An isoleucine near the N-terminus of the target, a PcfJ-like protein from Flavobacterium, marked the site studied here. Together with a methionine and a phenylalanine from further along the chain, it offered a hydrophobic surface among charged and polar residues.

Target sequence: MRHEILKEQQLYTKQKKPFFGLSFSNENLTISLLENVQEFMEEGDTLNHCIFTNEYFKRKDSLIFSARIDNIPIETIEVSLSKMKIVQCRGLKNKNSKHHKMILNLMQKNLYQVCSRMKKNKNETV

Starting sequence of the 63-residue minibinder: MKQGVKYVIKKAKKKGLSLEKALKAFKVFLEDLGKNPKNYPEAFAEFRKLYSEYLRRYGRRRQ

Here is the predicted structure of the unmutated complex.
């Protein structure tokens, strides 16, 4: 047995750990970073979309966030690190929820925190 | 766990695995996620059902 998922989790942690703990809130809306491969699977189960089965955890240029209302996932957000912009924000069965604009606004307002984490990571390397 | 079953079946189909090798791959998948396979009897039953159905329909089609 090759233990492929264990290796992917180790790689994911190495690549994304500078961004771990990112979370943004407004009222009952929380946007938080997915921090392990199991969370990708659970997000796909809840929203019936393909971020796990299409292996989004392998995308080096992407951060994947879950937007939750009262801790229930309602949309999944992909942010491009090279472009520093939201490239996808989709809910159940890849449709927008009624909270879509509020989710985009909260994520957009907080992209500077992603950028800050990128700068901190570069400063830690020679 | 539905996404996990679906994911491993997709991989096993691409590799042409026997039912027993596919089930073993699902066991390793769960272990890689830090899960005890003994806690997922319904997922294994679903995996066996779906993969057996696949093998019955498609495993003998090509000469």
């Amino acid at each position: 047995m090759r233990h492929e998922i264990l290796k992917e989790q180790q790689l994911y942690t190495k690549q994304k750990k500078p961004f771990f703990g990112l979370s943004f809130s407004n009222e009952n809306l929380t946007i938080s970073l997915l921090e392990n491969v199991q969370e990708f699977m659970e997000e796909g189960d809840t929203l019936n979309h393909c971020i796990f089965t299409n292996e989004y955890f392998k995308r080096k240029d992407s951060l994947i966030f879950s937007a939750r209302i009262d801790n229930i996932p309602i949309e999944t957000i992909e942010v491009s690190l090279s472009k520093m912009k939201i490239v996808q924000c989709r809910g159940l069965k890849n449709k927008n929820s009624k909270h879509h604009k509020m989710i985009l606004n909260l994520m957009q307002k907080n992209l500077y925190q992603v950028c800050s984490r990128m700068k901190k990571n570069k400063n830690e390397t020679v | 766990m539905k996404q996990g079953v679906k994911y491993v079946i997709k991989k096993a189909k691409k590799k042409g695995l026997s039912l027993e090798k596919a089930l073993k791959a699902f066991k390793v998948f769960l272990e890689d996620l830090g899960k005890n396979p003994k806690n997922y009897p319904e997922a294994f039953a679903e995996f066996r059902k779906l993969y057996s159905e696949y093998l019955r329909r498609y495993g003998r089609r090509r000469q």

All structures and binding effects were computed with a model, and none was measured.

At the start, that isoleucine, target Ile5, touched binder Tyr7 on helix 1 and Phe29, Asp32 and Leu33 on helix 2. Binder Gln3 lay against target Gly44 and Asp45, while binder Lys11 formed a salt bridge with target Glu55. Each design was made from the best sequence so far, called the parent sequence.

## Design 1

Q3L, D32E and A45K together made predicted binding much weaker. The model could not place the binder reliably. In the parent sequence, Gln3 had hydrogen-bonded to the backbone of target Gly44, and Asp32 to target His3 and the backbone from Glu4 to Leu6, while Ala45 on helix 3 had no stable contact. The longer glutamate may have spoiled that geometry, but it was not tested alone.

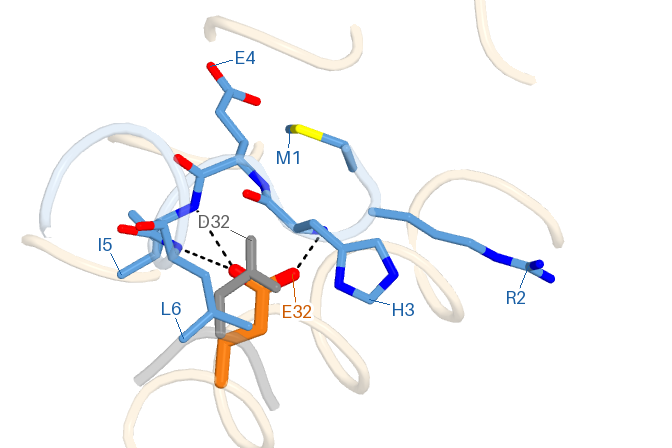
Binder change D32E beside target residues Met1 to Leu6, with the old side chain in gray, the new one in orange and the target's residues in blue. Here and below, any dashes link polar atoms that lie close in one sampled model; the description keeps to bonds found in a majority of the models.

## Design 2

Y7S with V28M was strongly disfavored by the calculation, and no dependable complex emerged. Binder Tyr7 had covered target Ile5, Phe52 and Thr53 and hydrogen-bonded to Glu55, while binder Val28 had touched target Met1 and His3. Serine was probably too short to stand in for the ring, although the methionine may also have contributed.

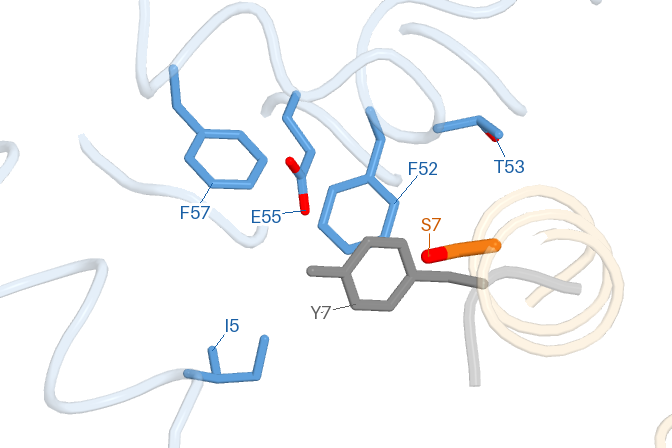
Binder change Y7S with target Ile5, Phe52, Thr53 and Glu55.

## Design 3

K35L was predicted to improve binding and was carried forward. In the loop after helix 2, lysine and leucine alike only grazed target Gln38, and binder Tyr7 lost its contact with target Thr53. The contacts did not explain the gain.

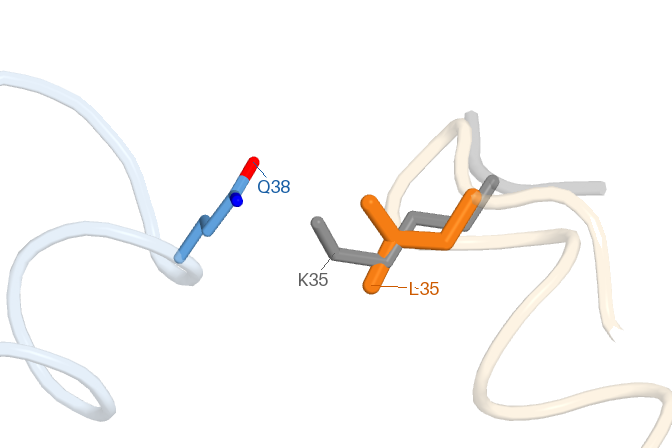
Binder change K35L beside target Gln38.

## Design 4

With Q3F, Y7W and V28K, the modelled interaction got weaker. Binder Phe3 spread over target Asn48 and His49 but lacked the glutamine's hydrogen bonds to the target backbone. Binder Trp7 kept the bond to target Glu55, whereas binder Lys28 lost the valine's contact with target His3. Contacts appeared elsewhere, but binder Asp32 no longer bonded to the backbone of target Ile5 and Leu6, suggesting that helix 2 sat less well.

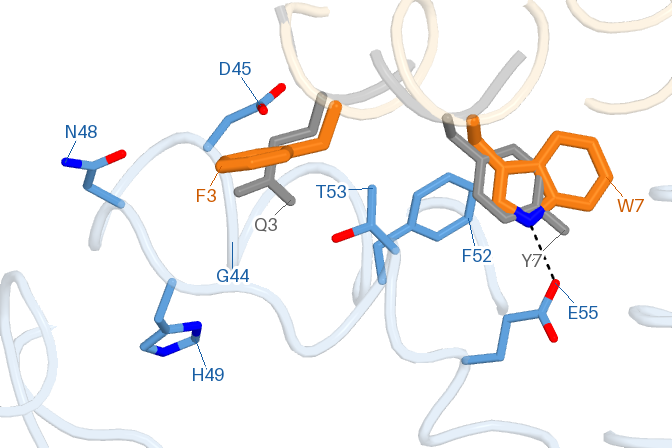
Binder changes Q3F and Y7W among target Asp45, Asn48, His49, Phe52, Thr53 and Glu55.

## Design 5

Q3M with F29L gave stronger predicted binding, and both entered the parent sequence. Binder Met3 gave up the glutamine's side-chain hydrogen bonds but stayed against target Gly44, Asp45 and Thr53 and reached Asn48. Binder Leu29 kept only target Ile5, where the phenylalanine had also met Met41 and Phe52, and binder Tyr7 regained target Thr53. The flexible methionine may have followed the target's surface better, or the smaller leucine may have eased the fit.

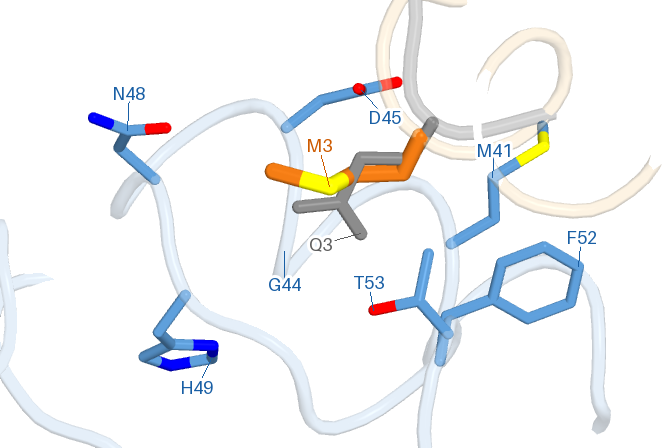
Binder change Q3M with target Gly44, Asp45, Asn48 and Thr53.

## Design 6

The combination of M3Q, K11Q and V28E was predicted to impair binding severely. Binder Gln3 lost target Asn48, and binder Gln11 touched target Met1 but could not form the salt bridge to Glu55. Binder Glu28 left target His3 and hydrogen-bonded to the backbone of Arg2, while binder Asp32 traded its bond to target His3 for one to that residue's backbone. The missing charge pair was a plausible cost, though not an isolated one.

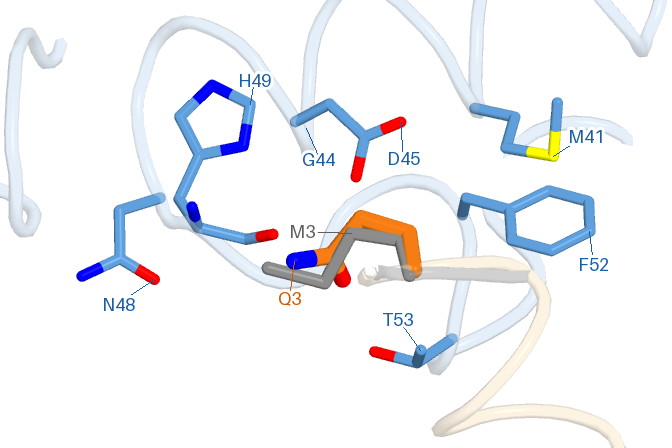
Binder change M3Q near target Gly44, Asp45, Asn48, Phe52 and Thr53.

## Design 7

Predicted binding was far weaker after L33N and F44I, with no trustworthy placement of the binder. Its Leu33 had nestled among target Ile5, Val37, Gln38 and Met41, a largely nonpolar patch likely to suit an amide poorly. Binder Phe44 on helix 3 had made no lasting target contact, so any effect there may have come through the fold.

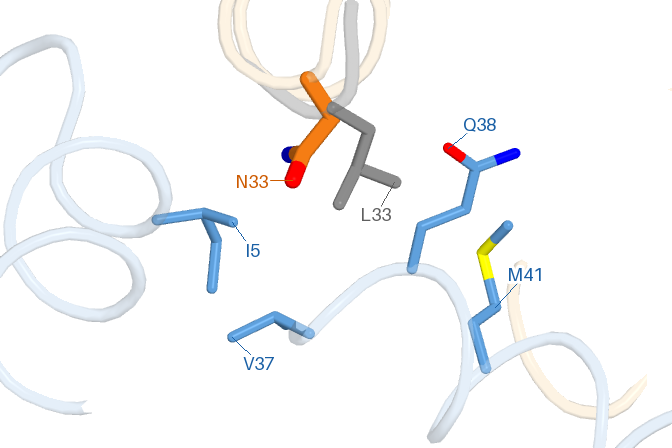
Binder change L33N, overlaid on the parent's pose, with target Ile5, Val37, Gln38 and Met41.

## Design 8

K2N, V28Y and L35Y were heavily disfavored as a set. Binder Tyr35 gained hydrogen bonds to target Gln38 and Glu42, and binder Tyr28 lay against target Arg2 instead of His3. However, binder residues 1 and 2 lost their backbone hydrogen bonds to target Asp45, and binder Met1 left target Met41. The new loop contacts apparently could not make up for a loosened binder N-terminus.

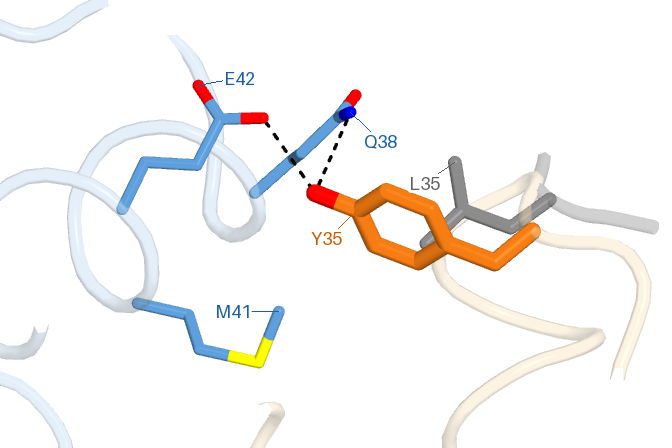
Binder change L35Y with target Gln38, Met41 and Glu42.

## Design 9

M3L, L29Y and L33H weakened the modelled interaction greatly, leaving the binding mode unresolved. Binder Leu29 and Leu33 had both rested on target Ile5, and rings bearing polar groups may have fitted badly there. Their effects could not be separated from the loss of binder Met3.

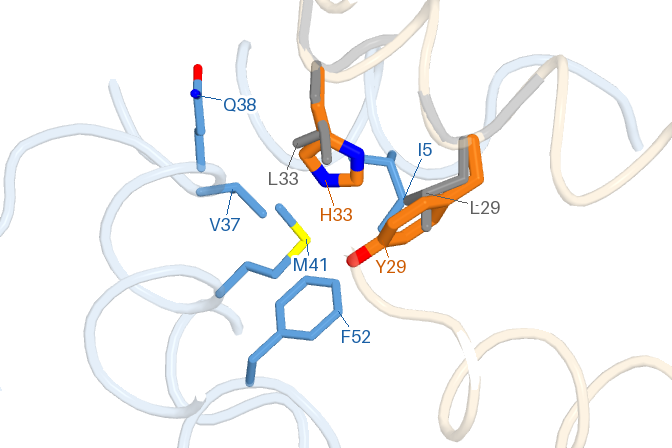
Binder changes L33H and L29Y, overlaid on the parent's pose, with target Ile5, Val37, Gln38, Met41 and Phe52.

## Design 10

The pair M3I and D32I was predicted to impair binding sharply, and the model settled on no reliable arrangement. Isoleucine at binder position 32 could not reproduce the aspartate's hydrogen bonds to target His3, Ile5 and Leu6. At position 3, its branched side chain may have lacked the methionine's reach toward target Asn48.

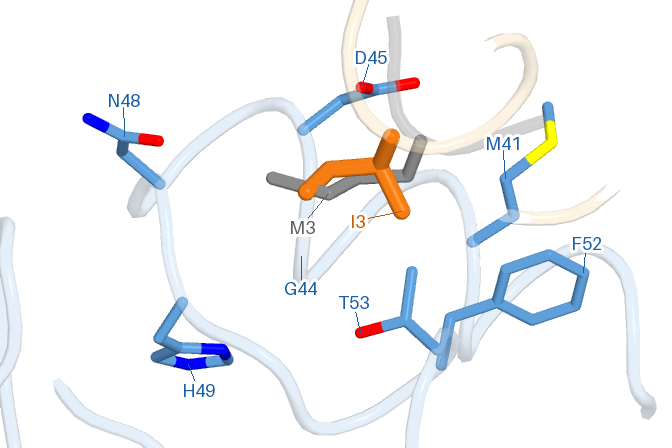
Binder change M3I with target Gly44, Asp45, Asn48 and Thr53.

## Design 11

M3Q, Y54W and R60L led to weaker predicted binding. Binder positions 54 and 60, on helix 3, had no persistent target contact before or after. Binder Gln3 kept most of the methionine's contacts but again missed target Asn48, a possible cause, although indirect effects from helix 3 were not excluded.

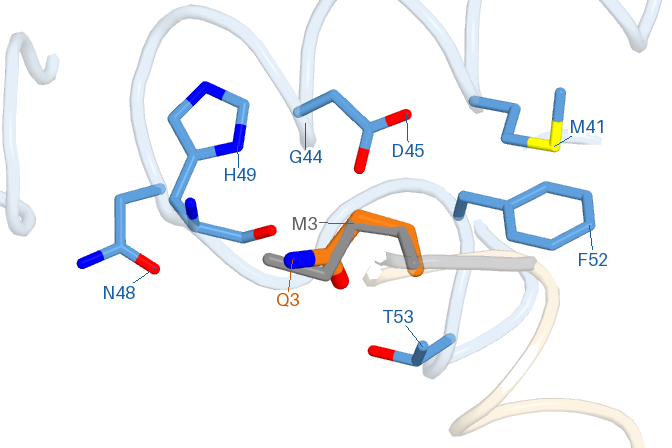
Binder change M3Q beside target Gly44, Asp45, Asn48 and Thr53.

## Design 12

D32V alone was strongly disfavored by the calculation. The valine touched target Arg2, Ile5 and Leu6 but gave up the hydrogen bonds to His3 and the backbone of Ile5 and Leu6. Binder Glu31 gained a salt bridge to target Arg2, while binder Leu33 lost target Ile5. In this background, the new contacts seemed a poor exchange for the old ones.

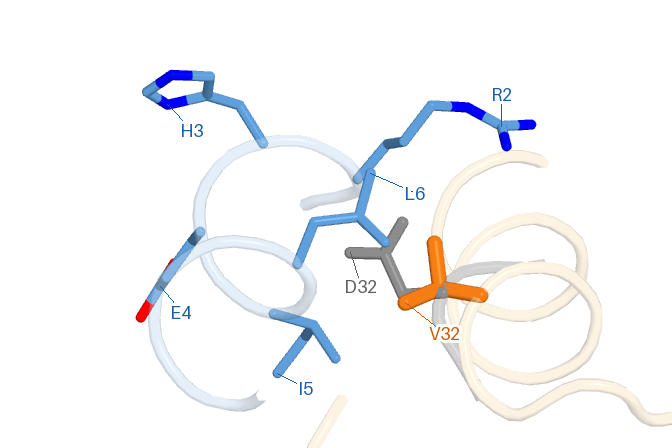
Binder change D32V with target residues Arg2 to Leu6.

## Design 13

V28E, D32V and L33F together were favored by the calculation, and this design became the parent sequence. Binder Glu28 hydrogen-bonded to the backbone of target Met1 and Arg2, and binder Val32 again touched target Arg2, Ile5 and Leu6. Binder Phe33 kept all of the leucine's partners, reached target Phe52 and bonded through its backbone to Gln38. On helix 1, Met3 gained target His49, Tyr7 gained target Met1, and Lys15 paired with target Glu4.

D32V had fared badly alone, as had the set containing V28E in design 6, so context mattered. Possibly Glu28 replaced the polar anchor that Asp32 had supplied, while the larger Phe33 preserved contact with target Ile5.

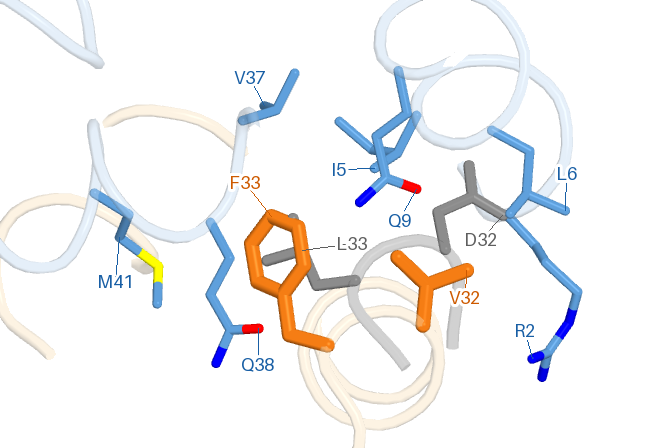
Binder changes L33F and D32V with target Arg2, Ile5, Leu6, Val37, Gln38 and Met41.

## Design 14

The modelled interaction got weaker with E28R. The hydrogen bonds to the backbone of target Met1 and Arg2 disappeared, and the new positive charge sat close to target Arg2. Both effects suggested that an acidic side chain suited this position in the new parent sequence.

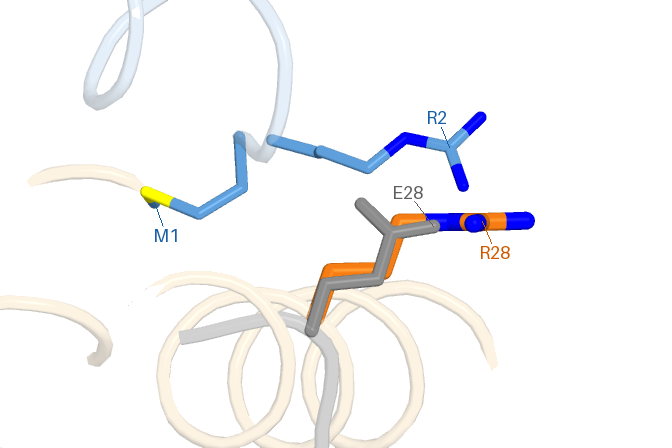
Binder change E28R beside target Met1 and Arg2.

## Design 15

A12G, V32E and F33N made predicted binding much weaker, and the binder's position became uncertain. Its Val32 and Phe33 had covered nonpolar surface around target Ile5, where burying a carboxylate and an amide would probably be costly. Binder Ala12 had no regular target contact, but glycine may have destabilized helix 1.

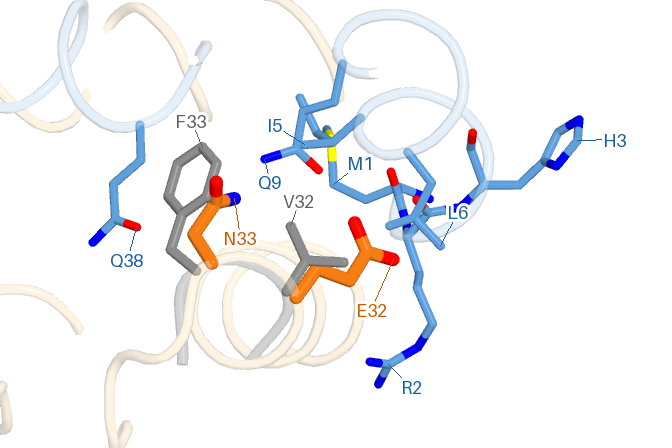
Binder changes F33N and V32E, overlaid on the parent's pose, with target Arg2, Ile5, Leu6 and Gln38.

## Design 16

K15V with L29V was predicted to impair binding. Binder Val15 lost the lysine's salt bridge to target Glu4, and the shorter Val29 touched target Met1 instead of Ile5. Binder Met3 also lost target His49, and binder Tyr7 lost target Met1. Either change could have been responsible.

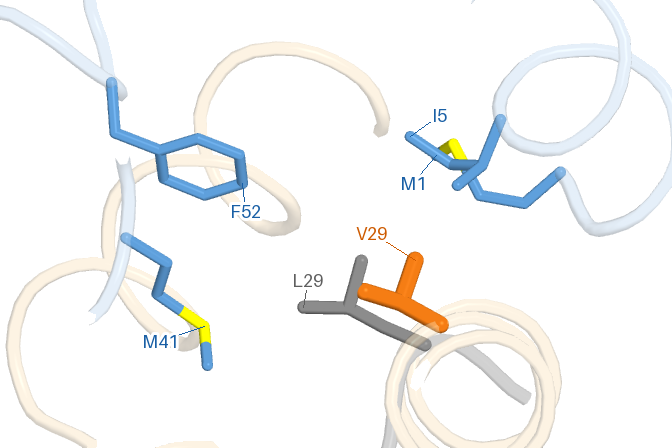
Binder change L29V with target Met1, Ile5, Met41 and Phe52.

## Design 17

After G4R, predicted binding was far weaker. The glycine on helix 1 had only brushed target Met41, Asp45 and Phe52, whereas the arginine leaned on Met41 and formed a salt bridge with Asp45. Yet binder Met1 lost target Met41, and binder Phe33 lost target Phe52. The bulky side chain probably crowded a spot where the chains needed to approach closely.

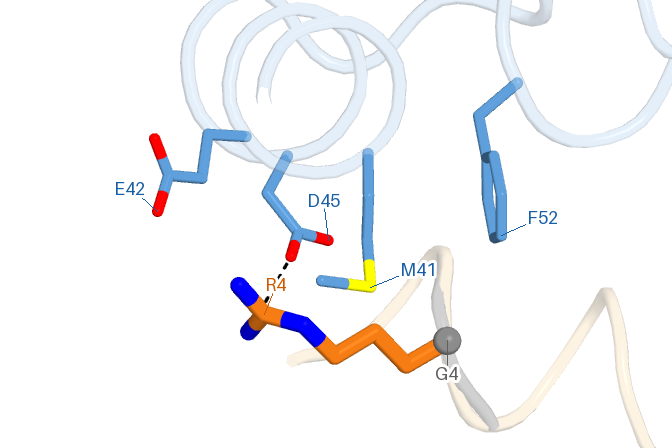
Binder change G4R with target Met41, Glu42, Asp45 and Phe52.

## Design 18

The calculation strongly disfavored K11N with V32Y. Binder Asn11 still touched target Met1 but lost the salt bridge to Glu55. Binder Tyr32 met the same target residues as the valine, while neighboring Phe33 lost target Phe52. The missing charge, as in design 6, or the bulk of the tyrosine may have been the cause.

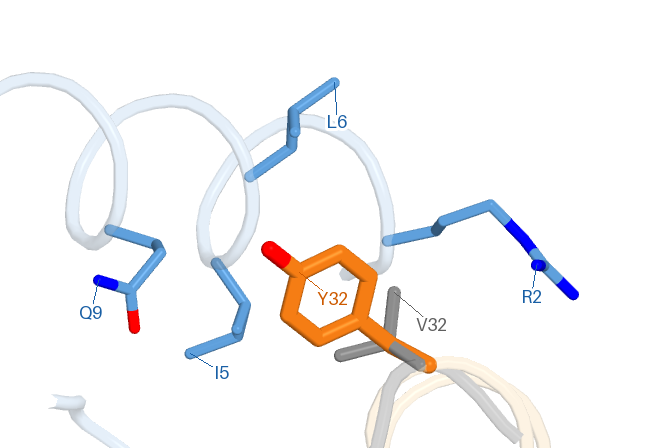
Binder change V32Y with target Arg2, Ile5, Leu6 and Gln9.

## Design 19

F33Q weakened the modelled interaction greatly. The glutamine stayed against target Gln38 and Met41 but lost Ile5, Val37 and Phe52, along with the backbone hydrogen bond to Gln38. As a single change, it gave the clearest sign that this patch preferred a large hydrophobic side chain.

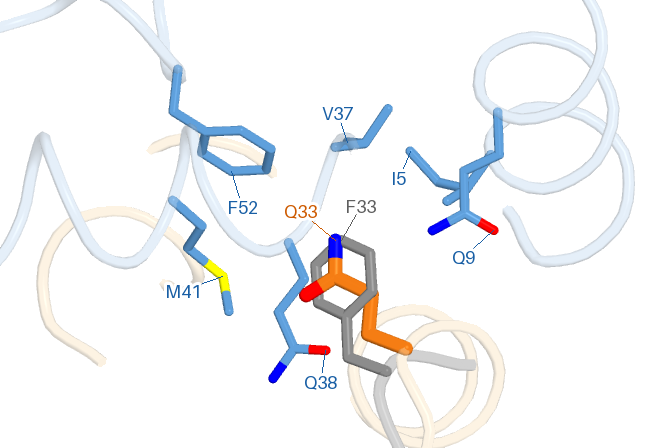
Binder change F33Q with target Ile5, Val37, Gln38, Met41 and Phe52.

## The resulting binder

Design 13 was the best overall, with a confidently modelled interface and much stronger predicted binding than the starting sequence. It carried Q3M, V28E, F29L, D32V, L33F and K35L.

Final sequence: MKMGVKYVIKKAKKKGLSLEKALKAFKELLEVFGLNPKNYPEAFAEFRKLYSEYLRRYGRRRQ

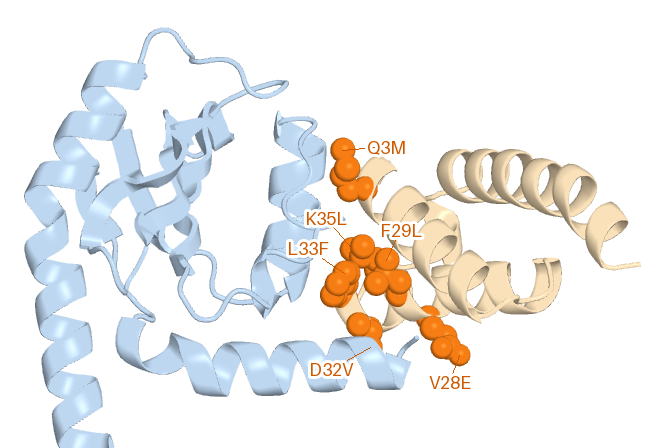
The whole final complex, with the target in pale blue, the binder in pale orange and the side chains that differ from the start as orange spheres.

## What the predictions favored

The predictions favored hydrophobic cover for target Ile5 and its surroundings, supplied by binder Tyr7, Leu29, Val32 and Phe33. The evidence was firmest at position 33, where leucine and phenylalanine served and every design with a polar replacement fared far worse. They also favored an acidic residue on helix 2 that hydrogen-bonded to the target's N-terminal backbone, either Asp32 or, alongside Val32 and Phe33, Glu28.

On helix 1, the preferred arrangement had the binder's N-terminal backbone bonded to target Asp45, a flexible Met3 reaching target Asn48, and a small Gly4. Binder Tyr7 and Lys11 engaged target Glu55, and binder Lys15 paired with target Glu4. Support for positions 3, 7, 11, 15 and 29 came only from combined changes. Leucine was favored over lysine at loop position 35, for no evident structural reason.

The calculations argued against arginine at binder position 4, a positive charge at 28 beside target Arg2, polar side chains at 33, and removing Asp32 without compensating changes nearby. Added contacts did not reliably strengthen predicted binding when existing ones were lost in return.